The target was the transcriptional regulatory protein RstA.

Target sequence: MFGQLSIDPVSRDVVLCGEKIPLSTSDFDLLWLLASHAGETLNRDLLLKEMRGVDYDGLDRSIDVAISRLRKKLGDNPSEPFRIKTVRNRGYLFSLSGWE

Starting minibinder sequence: GKRRFKRNLGELRELLRYARRKAKKNPGSEEIQRYYRGIRDAVRRYEKVLNGADFDPESATHRELLAFFREVVESLFRKFVPIVEAYERQQ

All structures and binding outcomes described here were computed from predicted models of the interface, and none was measured.

In the first trial, following F69I, the complex showed severely impaired predicted binding relative to the starting design, which remained the template (the best design so far). Binder Phe69, in helix 3, had rested against target Trp32 and Ser36. With isoleucine there, the binder could not be placed reliably, suggesting that a shorter, branched side chain could not replace the flat ring.

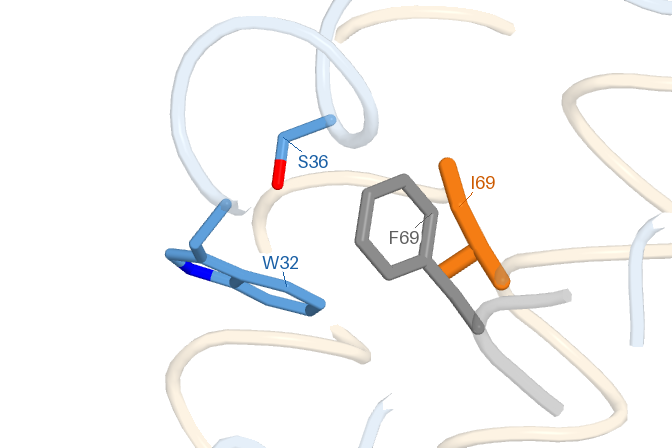
F69I beside target Trp32 and Ser36, with the old side chain in gray, the new one in orange and target residues in blue. The close-ups each come from a single predicted structure, whose polar contacts are dashed; the description keeps to bonds found in a majority of the models.

The F69Y variant was predicted to be a far weaker binder than the template. Tyrosine preserved the ring and added only a hydroxyl group, yet no dependable binding mode emerged. The site by target Trp32 may have lacked either room or a hydrogen-bond partner for that group.

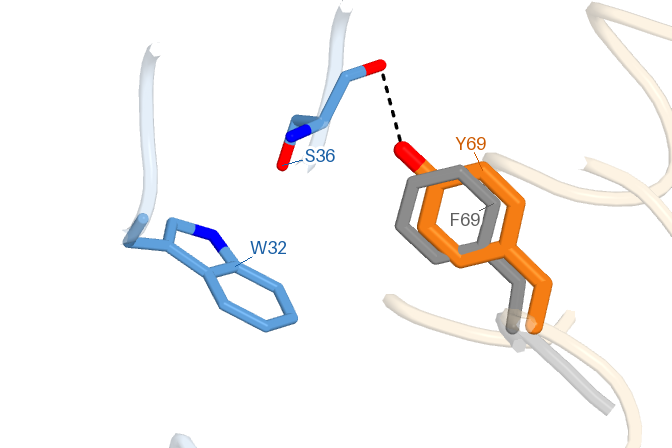
F69Y beside target Trp32 and Ser36.

The predicted effect of F69V on binding was strongly detrimental, and the binder's placement was again uncertain. Valine is hydrophobic but smaller even than isoleucine, and probably could not cover the patch of target helix that phenylalanine had occupied.

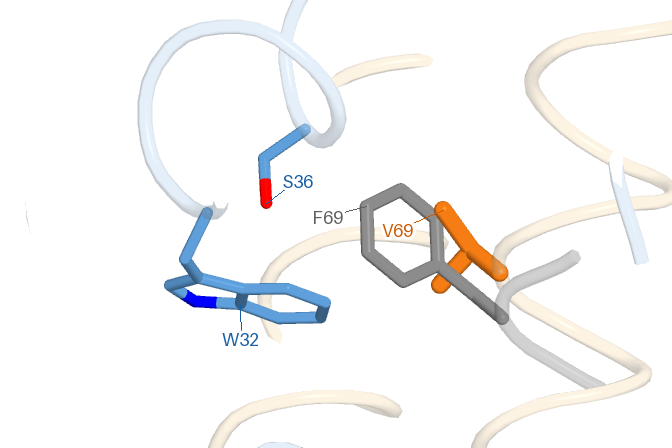
F69V with target Trp32 and Ser36.

Following R45F, the modelled complex showed impaired binding. Binder Arg45, in helix 2, had formed a hydrogen bond with target Ser36, whereas phenylalanine could only lie against the serine. The hydrogen bond from binder Glu71 to the backbone of target Met1 also disappeared. The new packing apparently did not repay these polar losses.

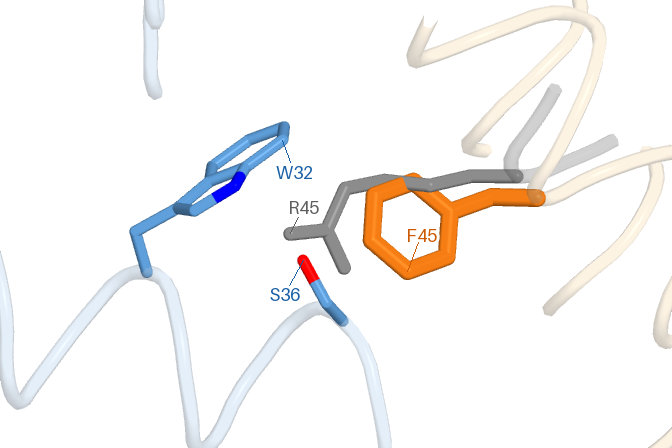
R45F near target Trp32 and Ser36.

The K6E+L65R variant was predicted to bind far more strongly than the template. In binder helix 3, Leu65 had touched only target Ala38. Arg65 kept that contact, lay against target His37, hydrogen-bonded to the Ala38 backbone and formed a salt bridge with target Glu40. Its long stem and charged tip seemed well matched to this loop. Binder position 6, in helix 1, made no lasting contact before or after, so Arg65 was the likelier cause, although this trial did not separate the two. Both mutations entered the template.

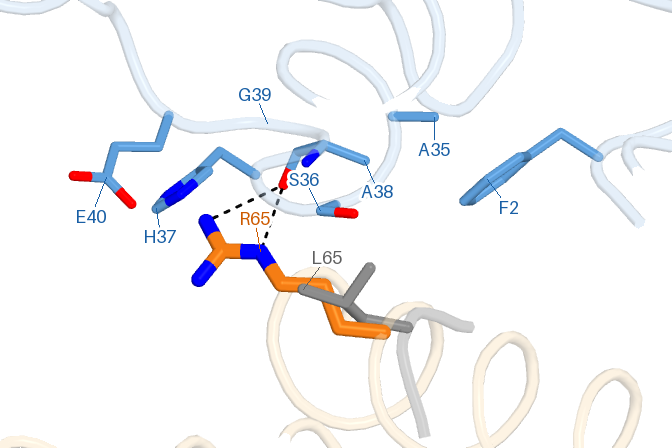
L65R alongside target His37, Ala38, Glu40 and their neighbors.

The computed effect of F68I+F69I was highly detrimental relative to the new template. Binder Phe68 had contacted target Phe2, Trp32 and Ala35, sharing the tryptophan with binder Phe69. Replacing both rings left no convincing complex, plausibly because it dismantled an aromatic cluster spanning the interface.

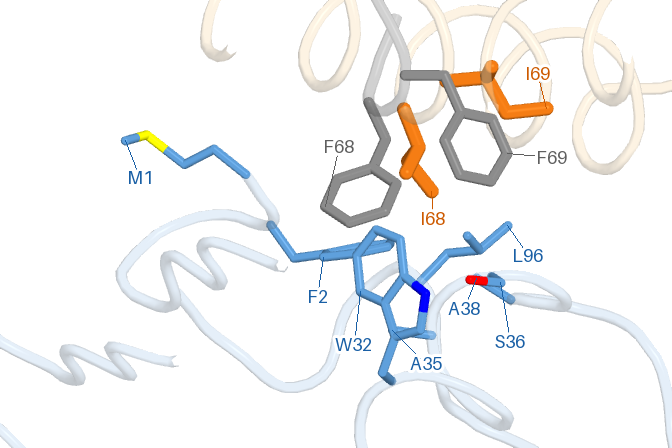
F68I+F69I facing target Phe2, Trp32, Ala35 and Ser36.

Following G38R+E64V, predicted binding was greatly impaired. In binder helix 2, Gly38 had only grazed target Val10, while Arg38 packed against it and hydrogen-bonded to the backbone of target Pro9. In helix 3, Val64 kept the glutamate's contact with target Leu96 and added target Phe2. However, binder Arg45 lost its bond to target Ser36, and binder Phe69 left target Trp32. The new contacts may have come at the expense of more valuable ones.

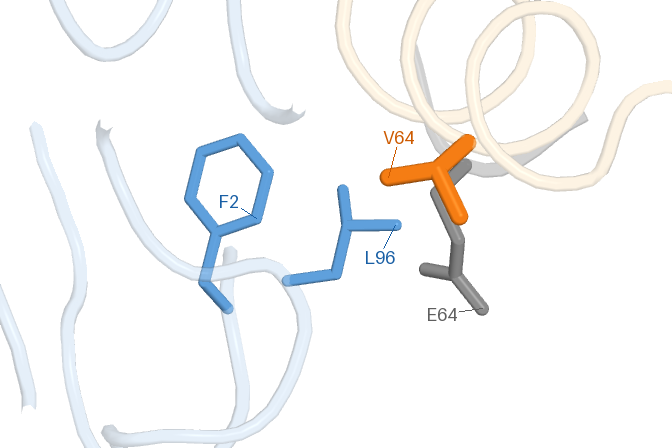
E64V near target Phe2 and Leu96.

The S59N+V72T variant was about equal to the template in predicted binding and was not retained. Binder position 59, in a loop, had no stable target contact with either residue. In helix 3, Val72 had touched target Pro9 and Trp32, but the similarly sized, more polar threonine kept only Pro9. Binder Arg65 and Phe69 also lost packing against target Ala38 and Trp32, respectively. The contacts did not explain why these losses cost so little.

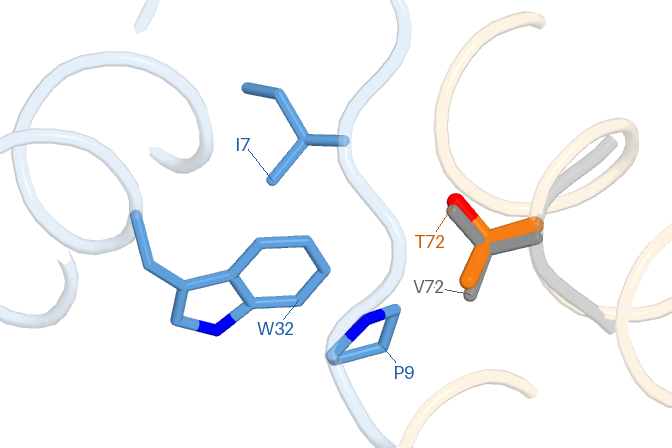
V72T among target Ile7, Pro9 and Trp32.

The effect of T61A+F69L on modelled binding was strongly detrimental. Binder position 61, in helix 3, touched target Gly39 before and after, but Leu69 held neither of the phenylalanine's contacts with target Trp32 and Ser36. Binder Arg45 lost its hydrogen bond to that serine, while binder Phe68 gained target Ile7. Given the earlier substitutions at position 69, the missing ring was the more probable cause.

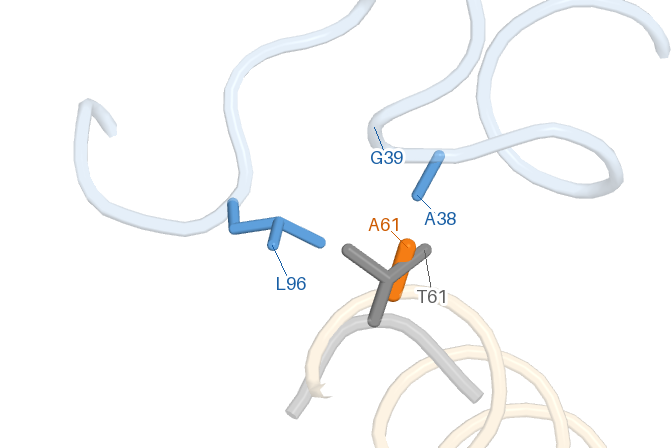
T61A near target Ala38, Gly39 and Leu96.

Following R65N, the complex showed much poorer predicted binding. Asparagine preserved the hydrogen bond to the backbone of target Ala38 but, being short and neutral, gave up the packing on that loop and the salt bridge to target Glu40. Binder Arg45, Phe69 and Glu71 lost contacts too. The backbone bond alone appeared insufficient.

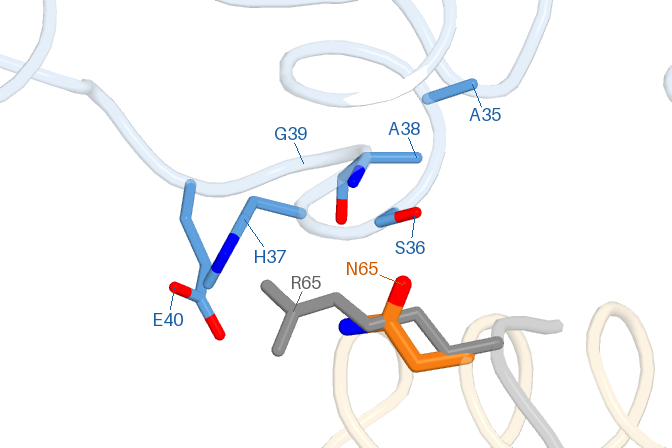
R65N beside the target segment from Ala35 to Glu40.

The R34A variant was predicted to bind about as well as the template and was not carried forward. Both arginine and alanine at this helix 2 position merely brushed target Val10, so the long side chain probably contributed little to the interface.

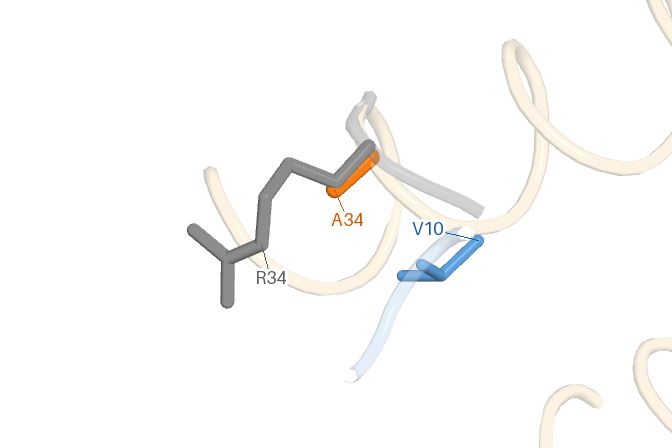
R34A near target Val10.

The predicted effect of R65F was severely detrimental, and no reliable docking arrangement was obtained. Phenylalanine offered bulk, but its ring could reproduce neither the arginine's hydrogen bond to target Ala38 nor its charge pairing with target Glu40.

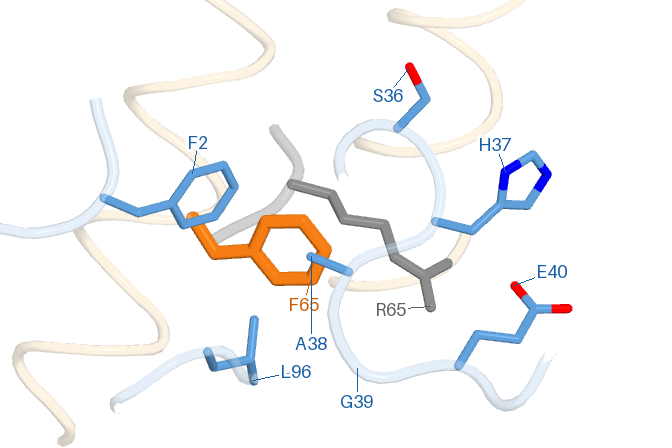
R65F with target His37, Ala38, Glu40 and surrounding residues.

Following R65I+K79N, computed binding fell sharply, and the binder had no well-defined position. These helix 3 mutations removed the positive charges that had paired with target Glu40 and Asp8, respectively. Losing the salt bridges was a plausible cause, but the share due to binder Lys79 could not be isolated.

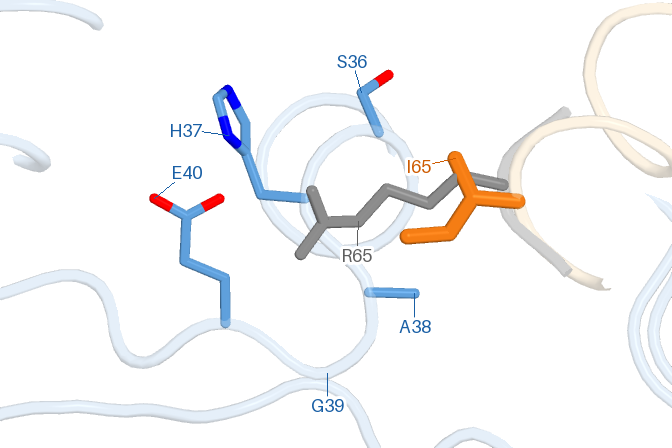
R65I beside the target segment from Ser36 to Glu40.

The R45K+F68I variant was a far weaker predicted binder than the template. Binder Arg45 had lain against target Trp32 and bonded to Ser36, whereas lysine scarcely reached the serine despite its similar charge. Binder Ile68 retained target Phe2 but lost Trp32 and Ala35. Binder Arg65 and Phe69 also lost packing, suggesting a general loosening of the interface.

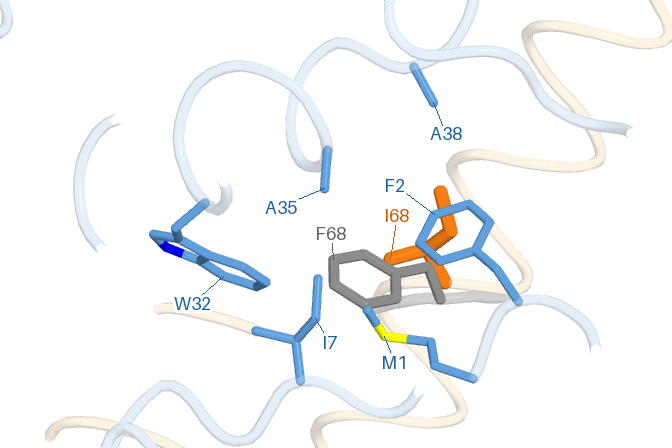
F68I facing target Phe2, Trp32 and Ala35.

The effect of F69Q on predicted binding was strongly unfavorable. A flexible, polar amide replaced the ring that had covered target Trp32 and Ser36, and no trustworthy complex resulted. Like the other replacements, it pointed to a need for both the shape and the nonpolar character of phenylalanine.

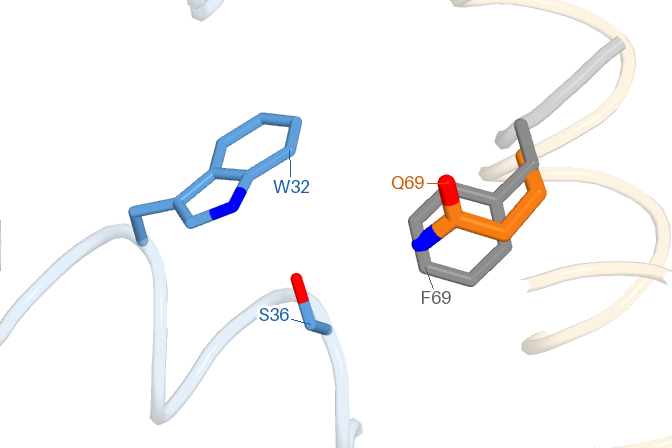
F69Q beside target Trp32 and Ser36.

Following R34L+R65E, modelled binding was greatly impaired, and the binder's orientation was unresolved. Binder position 34 had been peripheral and had tolerated alanine, although leucine was not tried alone. The charge reversal at position 65 was the stronger suspect, since glutamate would be expected to repel target Glu40.

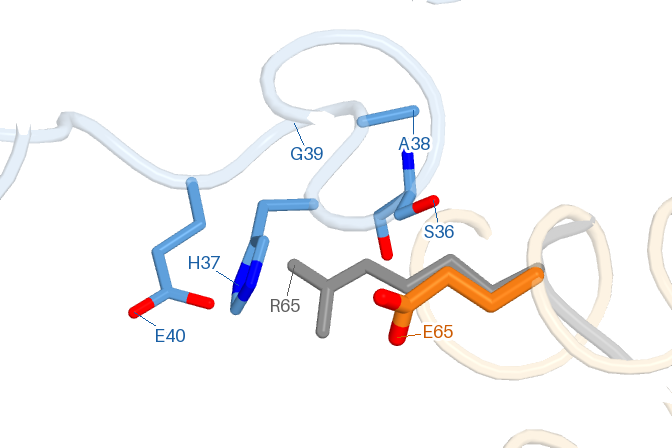
R65E, superimposed on the template's pose, near target Ser36 through Glu40.

The D41A+L76F variant was predicted to bind far more weakly than the template and could not be docked with confidence. Binder Leu76, in helix 3, had rested on target Val10, where a larger, rigid ring may have fitted poorly. Binder Asp41, in helix 2, had made no persistent target contact, but an indirect role could not be excluded.

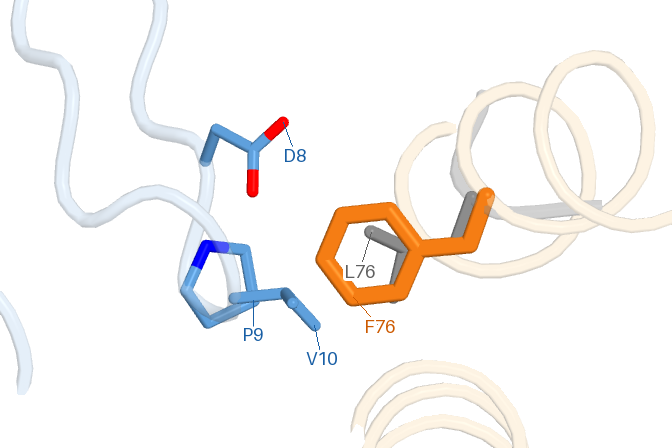
L76F, superimposed on the template's pose, near target Asp8, Pro9 and Val10.

The computed effect of F68I alone was highly detrimental, leaving no credible binding mode even with binder Phe69 intact. Isoleucine presumably lacked the breadth with which the ring had bridged target Phe2, Trp32 and Ala35.

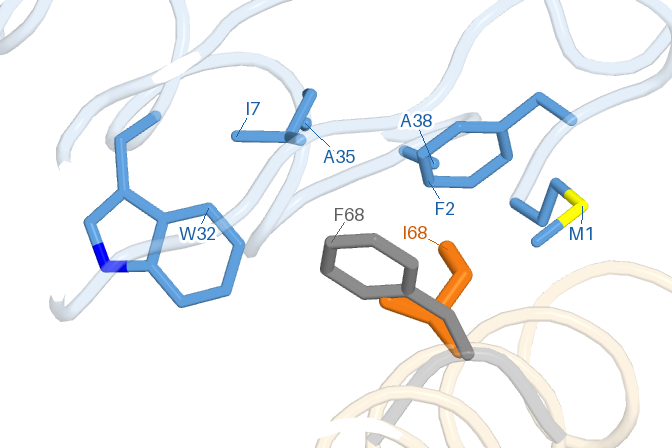
F68I among target Phe2, Ile7, Trp32 and Ala35.

Following T61A alone, the complex showed improved predicted binding, and the mutation was kept. Alanine touched target Gly39 as threonine had, while binder Phe68 gained a contact with target Ile7. The smaller side chain may have let helix 3 settle more snugly. This result also implicated F69L in the earlier decline of T61A+F69L.

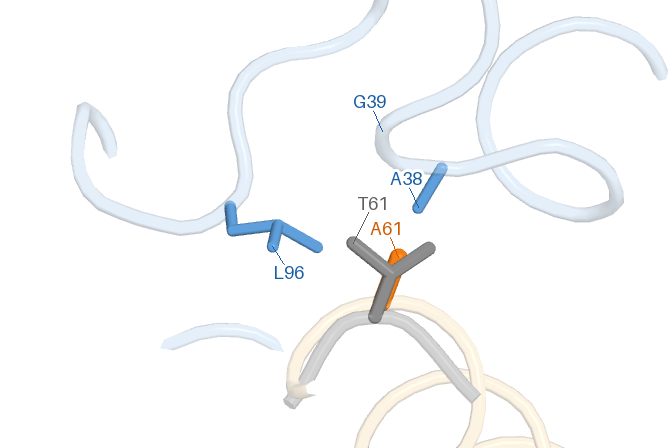
T61A beside target Ala38, Gly39 and Leu96.

The best design overall carried K6E+T61A+L65R. It had a confidently modelled interface and was predicted to bind far better than the starting design.

Final sequence: GKRRFERNLGELRELLRYARRKAKKNPGSEEIQRYYRGIRDAVRRYEKVLNGADFDPESAAHRERLAFFREVVESLFRKFVPIVEAYERQQ

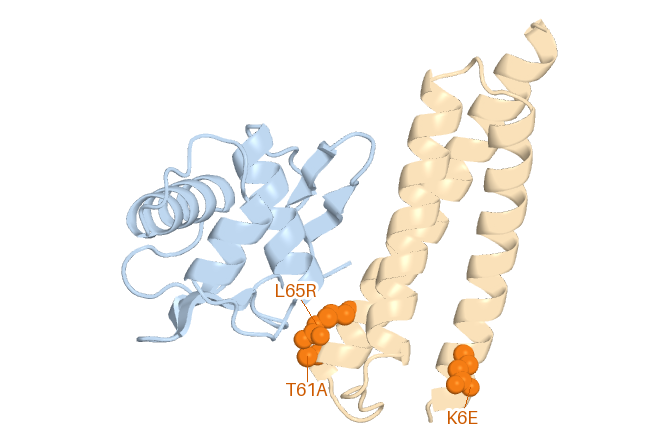
The whole final complex, with the target in pale blue, the binder in pale orange and side chains differing from the start as orange spheres.

Against RstA, the predictions favored an interface carried mainly by binder helix 3. Phenylalanines at positions 68 and 69 covered the surface around target Trp32, and arginine at 65 combined packing, a backbone hydrogen bond and a salt bridge along the target loop from His37 to Glu40. Alanine was preferred to threonine at 61, opposite target Gly39, and arginine at 45 in helix 2 supplied a hydrogen bond to target Ser36. The favored design also kept hydrophobic Val72 and Leu76 against target Pro9 and Val10, and a positive Lys79 opposite target Asp8, although these positions were never varied alone.

The predictions argued against replacing either phenylalanine, even with tyrosine at 69, and against neutral or acidic residues at 65. They also disfavored variants that gained contacts elsewhere while giving up those with target Trp32 and Ser36.